The target is an S100-type calcium-binding domain from Coregonus, a genus of whitefish. The site was a largely helical surface with loops along its edges, and the binder was an antibody Fv.

Target sequence: MAEQHSDLENAINTLVTQFHAAAANNGPTLQTEEFKGLLSSQLPNLVNTGGSEQGLGEVMKQMGVPDGEGITFKHFWGLIQSLATTQYGRLSSEKVSKCDCVLL

Starting binder: VH: QVQLQESGPGLVEPSGTLSLTCAVSGGSISGLNIWTWVRQTPGTGLEWIGEIFYSESPLYNPSLKSRVTISVDKSKNQFSLKLSSVIAADTAAYYCARWSVYDLALDYWGQGTLVTVSS VL: DIQMTQSPSSLSASVGDRVSITCRASQNILYWLNWYQQKPGKAPKLLINAQGTRASGVPSRVSGSGSGTDFTLTISSLQSEDFATYYCQQFVGIPDTFGQGTKVEIK

Predicted complex (target, then binder):
């Protein structure tokens, strides 16, 4: 029997489940290609890599992901926090713009 | 207020399995937090063992990955650590802790429990 | 592994002194570093998180600064309750790693 959840609780659960679902073998980290898929399918309007490996690499570098390591949930949550902070600032200044490869 | 408490045998024979449980009270283990095991010795200092988010796949220290299992029992509001094939170097104080996704830090720790590996 | 090297390993100081503890990462960790305090027989306690926020009950005399590879914890006027061991932690690389600790002792 499913518990009733608020819209905010459901949004948080969605973030968690979408991160884990992006891992093809249900692993604890995302490989670069899995992360690319997550960004393009779930965050295409807020994170723009320009469709390039270089742009994706810049996003991962700004998240602090070490070279050769997978993306952890801690990295992903940090990205979400950064996007939320940027979005709040932009909406408070009466403009909304698509986020480029650089995290603010 | 969230509180964590480790429990389990304080003495383990070499080649045996170290088995600890962390009871979480004052909060739900199913919340948006990451449940962590850390150990401490005078020689190695603080060492991160691994972590688990809800009952999803755990993430382990690569140096321990072949011997460690972390799991969650949602019905008991507990998470656990098993370390197999223990050696003297596994003698340590073992802590459970909560990684807060809001604070981005280990904000609540258990008191710690000493586990000694000796015959 | 990302190595975290603290300096000094120990220091002696008097109440009222200003002390600084440094933590150096073996590679760029941006700002992803936490500080913990540990007293004998107790678990570590969060002091300063990666956002520079003091944990509940941590006085304003305790502050953290730095980014990249070099980080500093500063206690501007040492009090008797500040005699403890201090640890930094990075959490950007796998595994998470801690500095070896800095013991602050009474002079």
């Amino acid at each position: 029997m499913a518990e009733q959840h608020s819209d905010l609780e459901n949004a948080i659960n969605t973030l968690v489940t979408q991160f884990h679902a992006a891992a093809a073998n249900n692993g604890p980290t995302l490989q670069t290609e899995e992360f690319k898929g997550l960004l393009s399918s779930q965050l295409p309007n807020l994170v723009n890599t320009g469709g390039s490996e270089q742009g994706l690499g810049e996003v991962m570098k700004q998240m602090g992901v070490p070279d050769g390591e997978g993306i952890t949930f801690k990295h992903f949550w940090g990205l979400i926090q950064s996007l939320a902070t940027t979005q709040y600032g932009r909406l408070s200044s009466e403009k909304v713009s698509k986020c480029d490869c650089v995290l603010l | 207020q969230v509180q964590l408490q480790e429990s389990g045998p304080g003495l383990v024979e070499p080649s045996g399995t170290l088995s600890l449980t962390c009871a979480v009270s004052g909060g739900s283990i199913s919340g948006l937090n990451i449940w962590t095991w850390v150990r401490q010795t005078p020689g190695t200092g603080l060492e991160w063992i691994g972590e688990i988010f809800y009952s999803e796949s755990p993430l382990y220290n690569p140096s321990l990955k072949s011997r460690v299992t972390i799991s969650v029992d949602k019905s008991k509001n507990q998470f656990s650590l098993k370390l197999s094939s223990v050696i003297a170097a596994d003698t340590a104080a073992y802590y459970c802790a909560r990684w807060s996704v809001y604070d981005l830090a280990l904000d609540y720790w258990g008191q710690g429990t000493l586990v000694t590996v000796s015959s | 592994d990302i190595q975290m090297t603290q300096s000094p390993s120990s220091l002696s100081a008097s109440v009222g002194d200003r002390v600084s503890i440094t933590c150096r990462a073996s590679q760029n960790i941006l700002y992803w570093l936490n500080w913990y305090q540990q007293k004998p027989g107790k678990a570590p306690k969060l002091l300063i998180n990666a956002q520079g926020t003091r944990a509940s009950g941590v006085p304003s005399r305790v502050s953290g600064s730095g980014s990249g590879t070099d980080f500093t914890l500063t206690i501007s006027s040492l009090q008797s309750e500040d005699f403890a061991t201090y640890y930094c932690q990075q959490f950007v690389g796998i595994p998470d790693t801690f500095g070896q600790g800095t013991k602050v002792e009474i002079k």

H: and L: mark the binder's heavy and light chains, and residues without a prefix belong to the target. Numbering runs sequentially along each chain rather than following an antibody scheme. Every structure and binding outcome here was computed, and none was measured in an experiment.

At the start, the heavy chain lay against Ile12, Val16, His20, Phe73 and Trp77, the light chain reached the loop around Gly64, and both met at Lys74. Each trial altered the current lead, initially the starting design, and was compared with it.

The first trial was L:Leu30→Phe/L:Ile94→Ser. The leucine, in CDR-L1, rested on Gly64, while the isoleucine, in CDR-L3, lay against Thr72 and hydrogen-bonded to Glu69 through the backbone. Here is what the pair did: it sharply lowered predicted affinity. No reliable binding mode emerged, so the cause could not be traced, although serine offers much less nonpolar surface than isoleucine. Both changes were dropped.

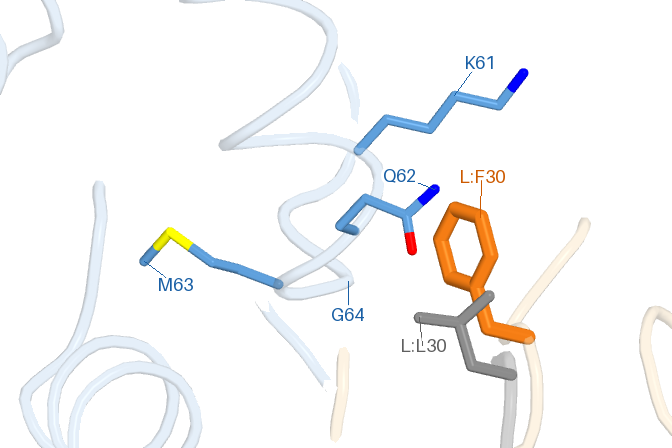
L:Leu30→Phe near Lys61, Gln62, Met63 and Gly64, with the old side chain gray, the new one orange and target residues blue. Dashes in these pictures mark polar contacts in a single prediction; the text goes by what most predictions agree on, which may be fewer bonds.

Next came H:Ser30→Tyr, at a CDR-H1 position with no lasting contact with the target. The short version: likely better binding. The tyrosine leaned against His5 and hydrogen-bonded to Asn13. Its long ring and terminal hydroxyl probably bridged a gap that serine was too short to cross. This variant became the current lead.

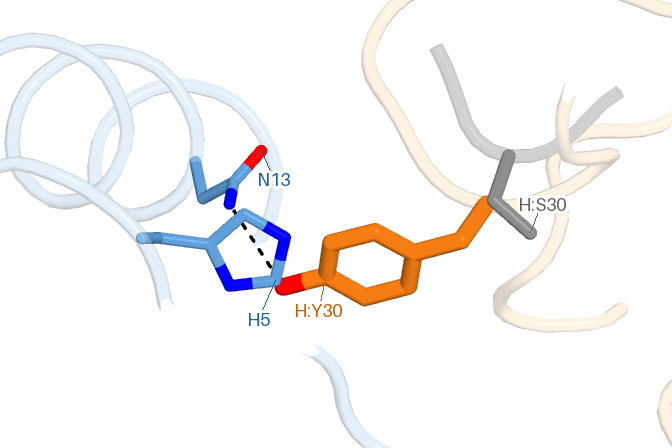
H:Ser30→Tyr with target His5 and Asn13.

In H:Leu32→Met/L:Trp32→Tyr, the outgoing leucine sat against Ile12, and the tryptophan only brushed Met63 and Gly78. On this prediction, the pair would leave binding about the same. The methionine spread across Ile12, Val16, Phe73 and Trp77, and the tyrosine lay against Met63 and hydrogen-bonded to its backbone. These added contacts brought no evident benefit, and neither change was kept at this stage.

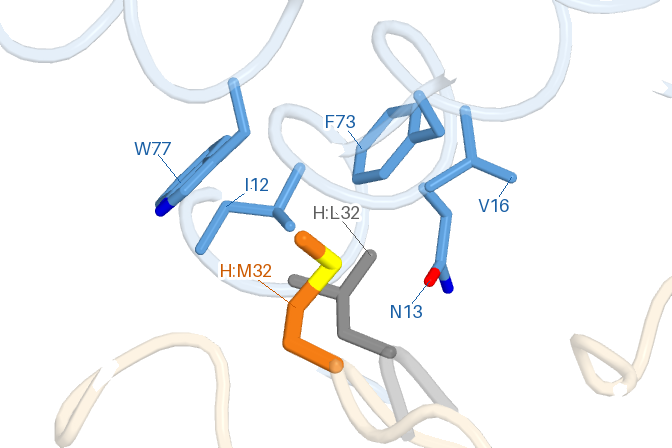
H:Leu32→Met with target Ile12, Asn13, Val16, Phe73 and Trp77.

The fourth trial combined H:Tyr30→Met/H:Leu32→Lys/H:Pro58→Asp/L:Tyr31→Gly. H:Tyr30 engaged His5 and Asn13, H:Leu32 touched Ile12, H:Pro58 grazed Pro28, and L:Tyr31 had no regular partner. The variant showed far poorer predicted binding, could not be placed with confidence and was discarded. Putting a charge beside nonpolar Ile12 and removing the tyrosine hydroxyl were plausible costs, but no single change could be blamed.

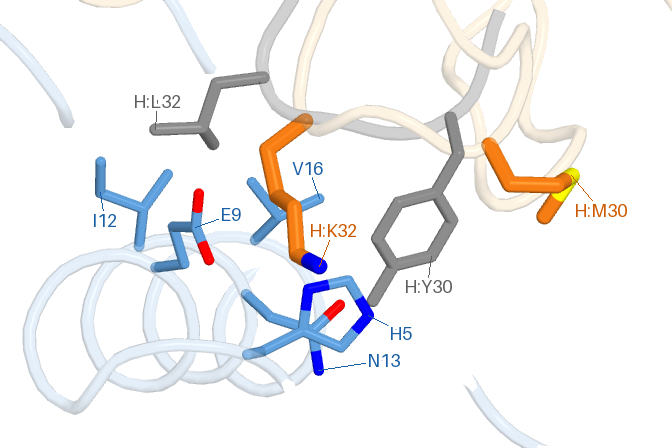
H:Leu32→Lys and H:Tyr30→Met near target His5, Glu9, Ile12, Asn13 and Val16.

H:Gly31→Ser/H:Pro58→Ala replaced residues that only skimmed Asn13 and Pro28, respectively. With both in place, the binder roughly matched the current lead in predicted binding. The serine found no steady partner, the alanine still skimmed Pro28, and neighboring H:Ser57 lost its hydrogen bond to the Asn26 backbone. Small residues at such peripheral positions apparently mattered little here, and the lead was unchanged.

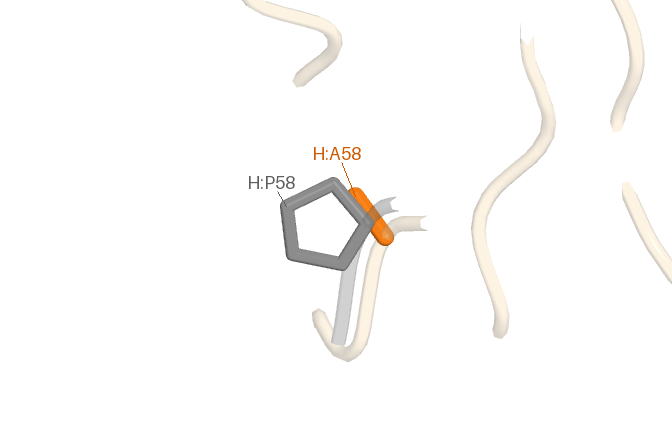
H:Pro58→Ala, with no target residue close enough to be drawn.

The next trial was H:Ser55→Thr/H:Leu104→Met. The serine, in CDR-H2, was just within reach of His20, and the leucine, in CDR-H3, lightly touched Trp77 and Gln81. Here is what the pair did: it raised predicted affinity. The threonine met Val16 and hydrogen-bonded to His20, while the methionine settled against Trp77. Threonine adds a methyl group while keeping a hydroxyl, and flexible methionine fits well against aromatic rings, so either could have helped. Both were carried forward.

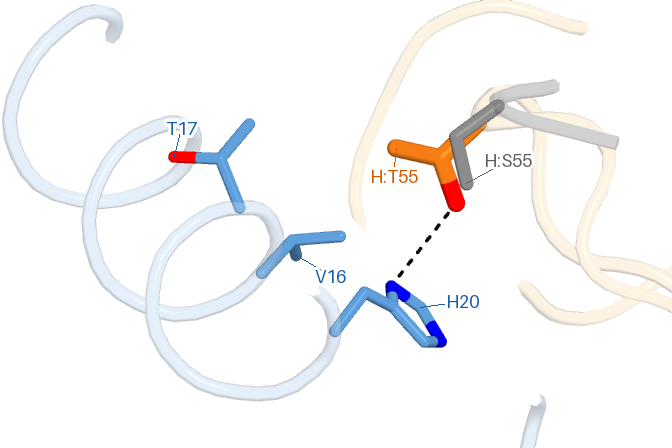
H:Ser55→Thr with target Val16, Thr17 and His20.

H:Tyr54→Thr/H:Leu59→Val shortened two CDR-H2 side chains, a tyrosine hydrogen-bonded to Asn13 and a leucine resting on Pro28. The short version: likely much worse binding. The valine still reached Pro28, but the threonine left Asn13 and only grazed His20. H:Thr55 lost its bond to His20, H:Tyr30 lost His5, and the contacts of H:Glu56 and H:Ser57 shifted, suggesting that the loop had been reseated. The variant was set aside.

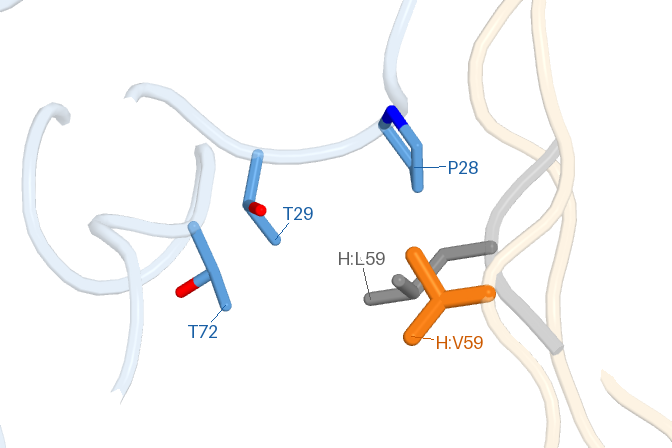
H:Leu59→Val with target Pro28, Thr29 and Thr72.

L:Val92→Tyr was tried alone. This CDR-L3 valine lay against Gly64 and made a backbone hydrogen bond to His75. On this prediction, the change would make binding weaker. The tyrosine kept both interactions and reached Pro66, and L:Trp32 gained contact with His75, but L:Leu30 came away from Gly64. The larger ring may have crowded its neighbor off the target loop, so the valine stayed.

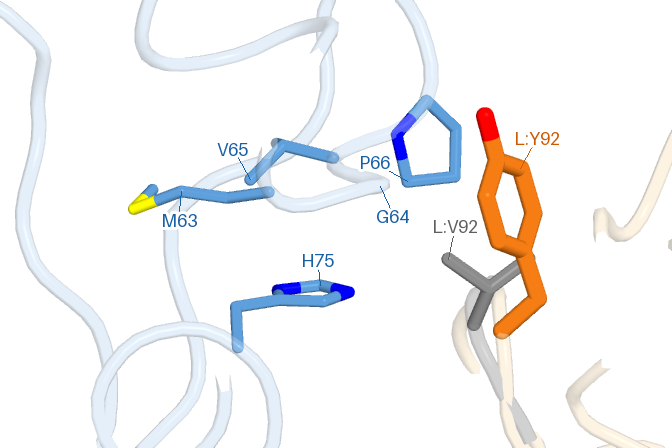
L:Val92→Tyr with target Met63, Gly64, Val65, Pro66 and His75.

Then came H:Val101→Phe/L:Gly93→His. The CDR-H3 valine touched Phe73 and Trp77, with a backbone hydrogen bond to the latter, and the glycine was at the fringe of Pro66 and Glu69. The variant showed poorer predicted binding. The phenylalanine added Ile12 and Val16, and the histidine met Pro66 and hydrogen-bonded to Glu69. However, H:Tyr30 lost His5, H:Leu32 lost Phe73, and H:Ser57 lost its bond to Asn26. The extra bulk may have displaced existing contacts, and neither change was retained.

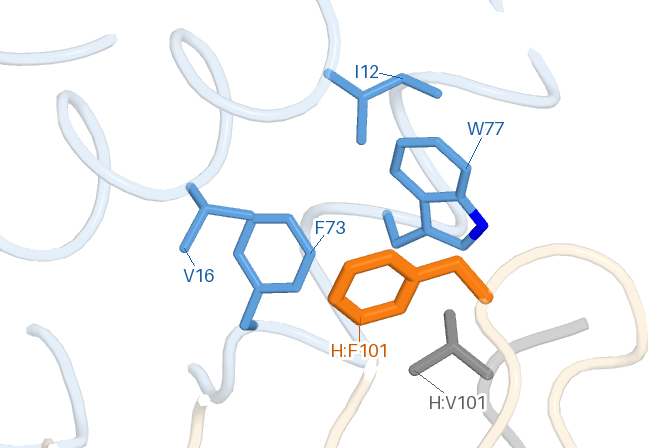
H:Val101→Phe with target Ile12, Val16, Phe73 and Trp77.

H:Tyr54→Ala/H:Leu59→Val returned to the tyrosine bonded to Asn13 and the leucine on Pro28. With these in place, the binder fell far below the current lead in predicted binding and was rejected. The alanine had no stable contact, the valine kept Pro28, and H:Thr55 and H:Ser57 lost their hold on His20 as H:Glu56 moved against it. This resembled the threonine variant, but both carried H:Val59, so position 54 could not be singled out.

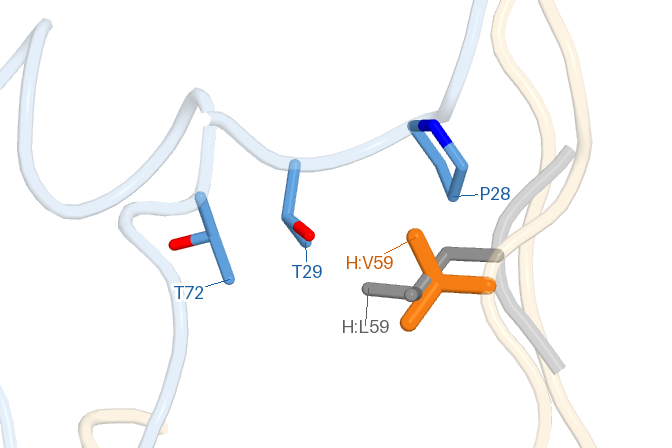
H:Leu59→Val beside target Pro28, Thr29 and Thr72.

The following trial made the changes H:Gly31→Ser/H:Asn33→Phe/L:Trp32→Tyr/L:Asp96→Glu. Neither heavy-chain residue had a steady contact, the tryptophan brushed Met63, and the aspartate formed a salt bridge with Lys74. Here is what the set did: it raised predicted affinity, and became the current lead.

L:Tyr32 again lay against Met63 and bonded to its backbone, and L:Glu96 kept the salt bridge. The new heavy-chain residues had no direct partners, but H:Leu32 traded Phe73 and Trp77 for Glu9, H:Val101 gained Ile12, and H:Thr55 lost its His20 bond. The serine and tyrosine had appeared in neutral trials, so the glutamate's longer reach or a reshaping of CDR-H1 by the phenylalanine may have contributed, though neither was tested alone.

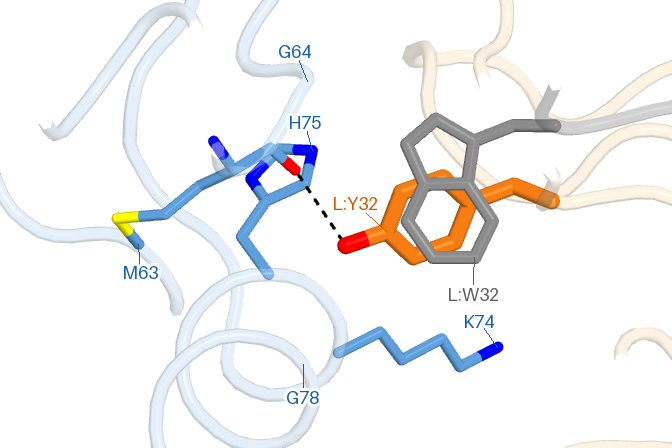
L:Trp32→Tyr with target Met63, Gly64, Lys74, His75 and Gly78.

H:Tyr54→Ser/L:Leu30→Phe replaced the tyrosine bonded to Asn13 and the leucine lying on Gly64. The short version: likely worse binding. The phenylalanine preserved the Gly64 contact, whereas the serine did not engage the target. Its short reach was a plausible cause, but L:Phe30 had also appeared in an earlier losing variant. The lead stood.

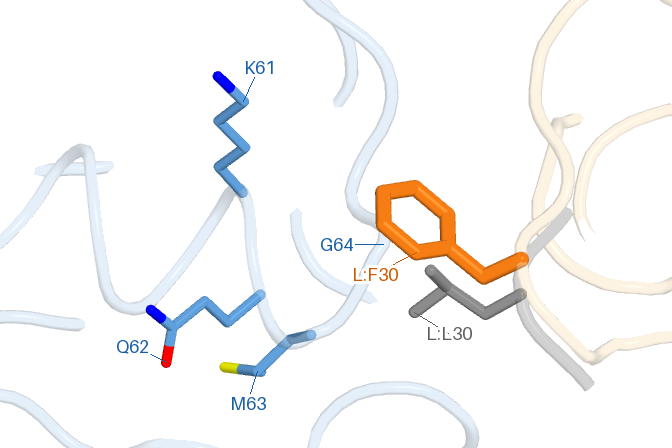
L:Leu30→Phe with target Lys61, Gln62, Met63 and Gly64.

Next was H:Phe53→Ser/H:Leu59→Phe/H:Met104→Leu/L:Gln51→Tyr. H:Phe53 covered Val16, His20 and Phe73, H:Leu59 touched Pro28, H:Met104 touched Trp77, and L:Gln51 in CDR-L2 grazed Gln81. On this prediction, the set would make binding far weaker. The model found no convincing complex, and nothing was kept. Removing a ring from a largely nonpolar patch was the most obvious suspect, although the other changes could have shared the blame.

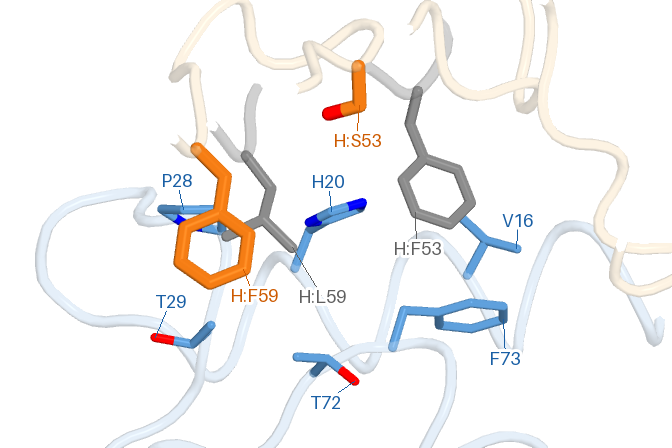
H:Leu59→Phe and H:Phe53→Ser near target Val16, His20, Pro28, Thr29, Thr72 and Phe73.

H:Leu32→Met/H:Pro58→Ala paired two changes previously seen in separate trials. The leucine now lay against Glu9 and Ile12, and the proline still skimmed Pro28. The variant showed better predicted binding and became the current lead. Each new residue kept its predecessor's contacts, but H:Tyr30 gained Glu9 and H:Thr55 recovered its His20 bond, while H:Ser57 lost its bond to Asn26. More flexible residues may have let the loops settle differently. Since both changes had been part of neutral trials, the benefit probably depended on their surroundings.

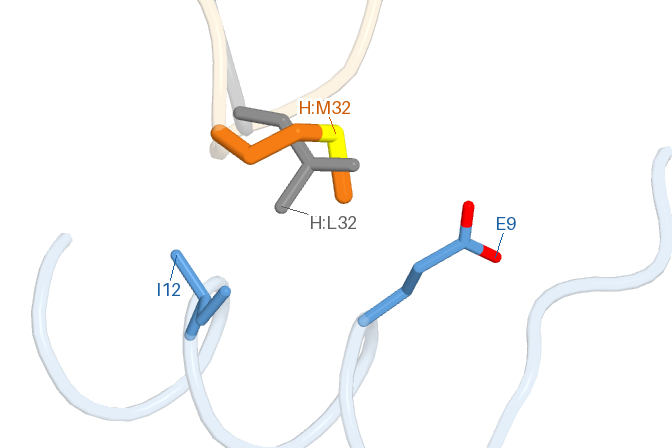
H:Leu32→Met with target Glu9 and Ile12.

In H:Thr55→Val/H:Val101→Gly, the outgoing threonine touched Thr17 and bonded to His20, and the outgoing valine lay against Ile12 and Trp77. With these changes in place, the binder underperformed the current lead in predicted binding. H:Val55 touched His20 but had no hydroxyl to bond with, and H:Gly101 retained only the backbone bond to Trp77. H:Ser57 picked up a His20 bond and H:Trp99 reached Trp77, but H:Tyr30 lost Glu9 and H:Ser31 lost Asn13. The missing hydroxyl and the missing nonpolar bulk could each have hurt, and both changes were dropped.

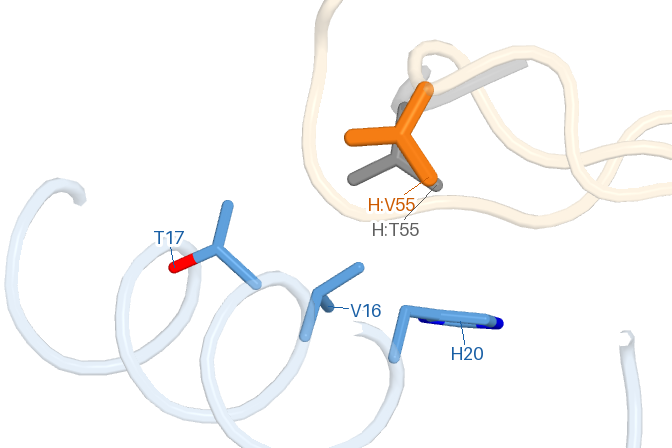
H:Thr55→Val with target Val16, Thr17 and His20.

Another trial combined H:Tyr30→His/H:Ile34→Leu/H:Ser57→Arg/L:Glu96→Tyr. The tyrosine spanned His5, Glu9 and Asn13 and hydrogen-bonded to Asn10, the serine touched His20, the isoleucine flanked Lys74, and the glutamate paired with its charge. Here is what the set did: it greatly lowered predicted affinity. No dependable pose remained, and the variant was abandoned. Losing a salt bridge and fitting a long arginine beside His20 were both possible causes.

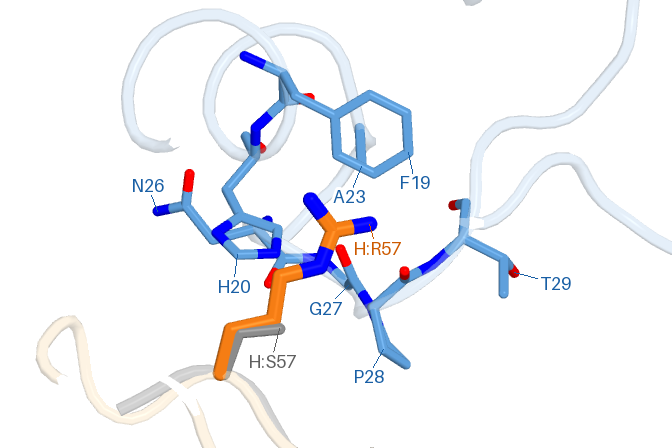
H:Ser57→Arg laid onto the earlier design's pose, near target Phe19, His20, Asn26, Gly27 and Pro28.

H:Trp99→Arg changed only the CDR-H3 tryptophan that lay against Lys74. The short version: likely much worse binding. The variant could not be positioned reliably, and the tryptophan stayed. An indole ring can shelter a lysine's hydrocarbon stem and interact favorably with its charge. Arginine probably removed that support while putting another positive charge beside the lysine.

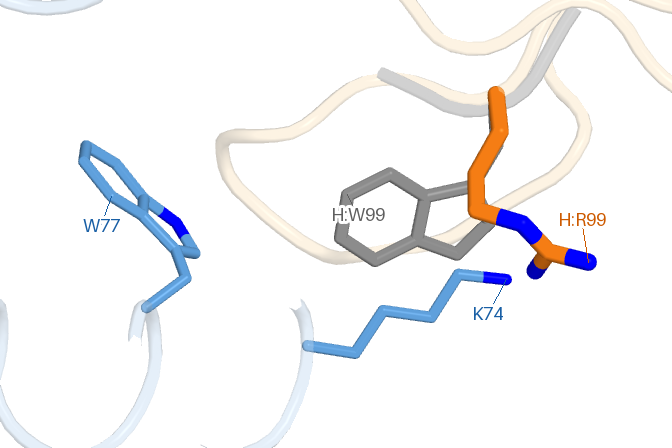
H:Trp99→Arg laid onto the earlier design's pose, with target Lys74 and Trp77.

H:Tyr54→His replaced a tyrosine that by now only grazed Asn13. On this prediction, the change would make binding essentially no different. The histidine hydrogen-bonded to Asn13, H:Ser31 gained Ile12 and H:Ser57 regained its Asn26 bond, while H:Tyr102 lost Ile12. Another polar ring seemed an adequate substitute, and the lead was retained.

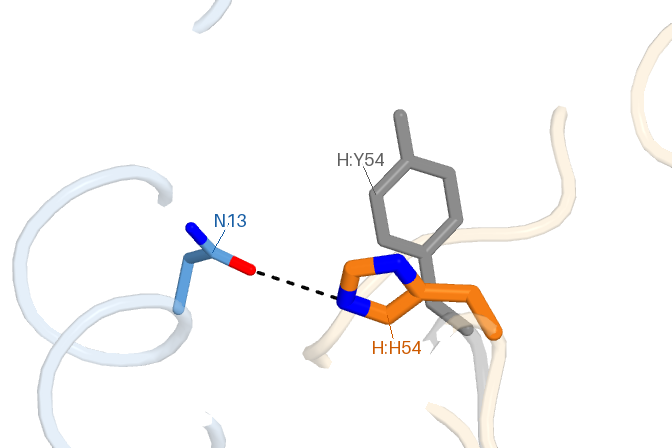
H:Tyr54→His with target Asn13.

The best design overall was therefore the one reached with H:Leu32→Met/H:Pro58→Ala. It also carried H:Ser30→Tyr/H:Gly31→Ser/H:Asn33→Phe/H:Ser55→Thr/H:Leu104→Met/L:Trp32→Tyr/L:Asp96→Glu. Its interface was modelled with confidence, and its predicted binding was far better than that of the starting design.

Final binder: VH: QVQLQESGPGLVEPSGTLSLTCAVSGGSIYSMFIWTWVRQTPGTGLEWIGEIFYTESALYNPSLKSRVTISVDKSKNQFSLKLSSVIAADTAAYYCARWSVYDMALDYWGQGTLVTVSS VL: DIQMTQSPSSLSASVGDRVSITCRASQNILYYLNWYQQKPGKAPKLLINAQGTRASGVPSRVSGSGSGTDFTLTISSLQSEDFATYYCQQFVGIPETFGQGTKVEIK

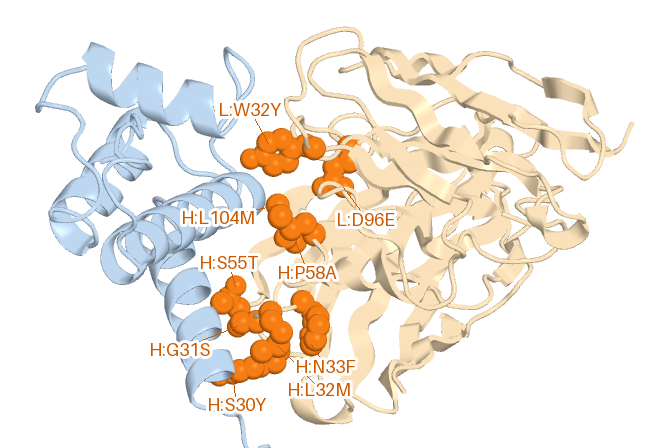
The whole final complex, with the target pale blue, the binder pale orange and side chains that differ from the start as orange spheres.

Against this target, the predictions favored surrounding Lys74 with acids at H:51 and L:96 and nonpolar side chains at H:34, H:99 and L:91, with the clearest evidence for H:Trp99. The patch formed by Ile12, Val16, Phe73 and Trp77 suited H:Phe53, methionines at H:32 and H:104, and a modest valine at H:101. At the polar edge, tyrosine at H:30 gave the only gain traced to a single change. The best designs also kept tyrosine or histidine at H:54 near Asn13, threonine at H:55 beside His20 and leucine at H:59 on Pro28, while L:Leu30, L:Tyr32, L:Val92 and L:Ile94 held the loops around Gly64 and Glu69.

The predictions argued against a positive charge beside Lys74 and a bulky ring at L:92. Less certainly, because other changes came along, they disfavored small residues at H:53 and H:54, shortening H:Leu59, a charge at H:32, and either enlarging or removing the side chain at H:101. New contacts alone were a poor guide to predicted binding, so a change is best judged together with what its neighbors gain and lose.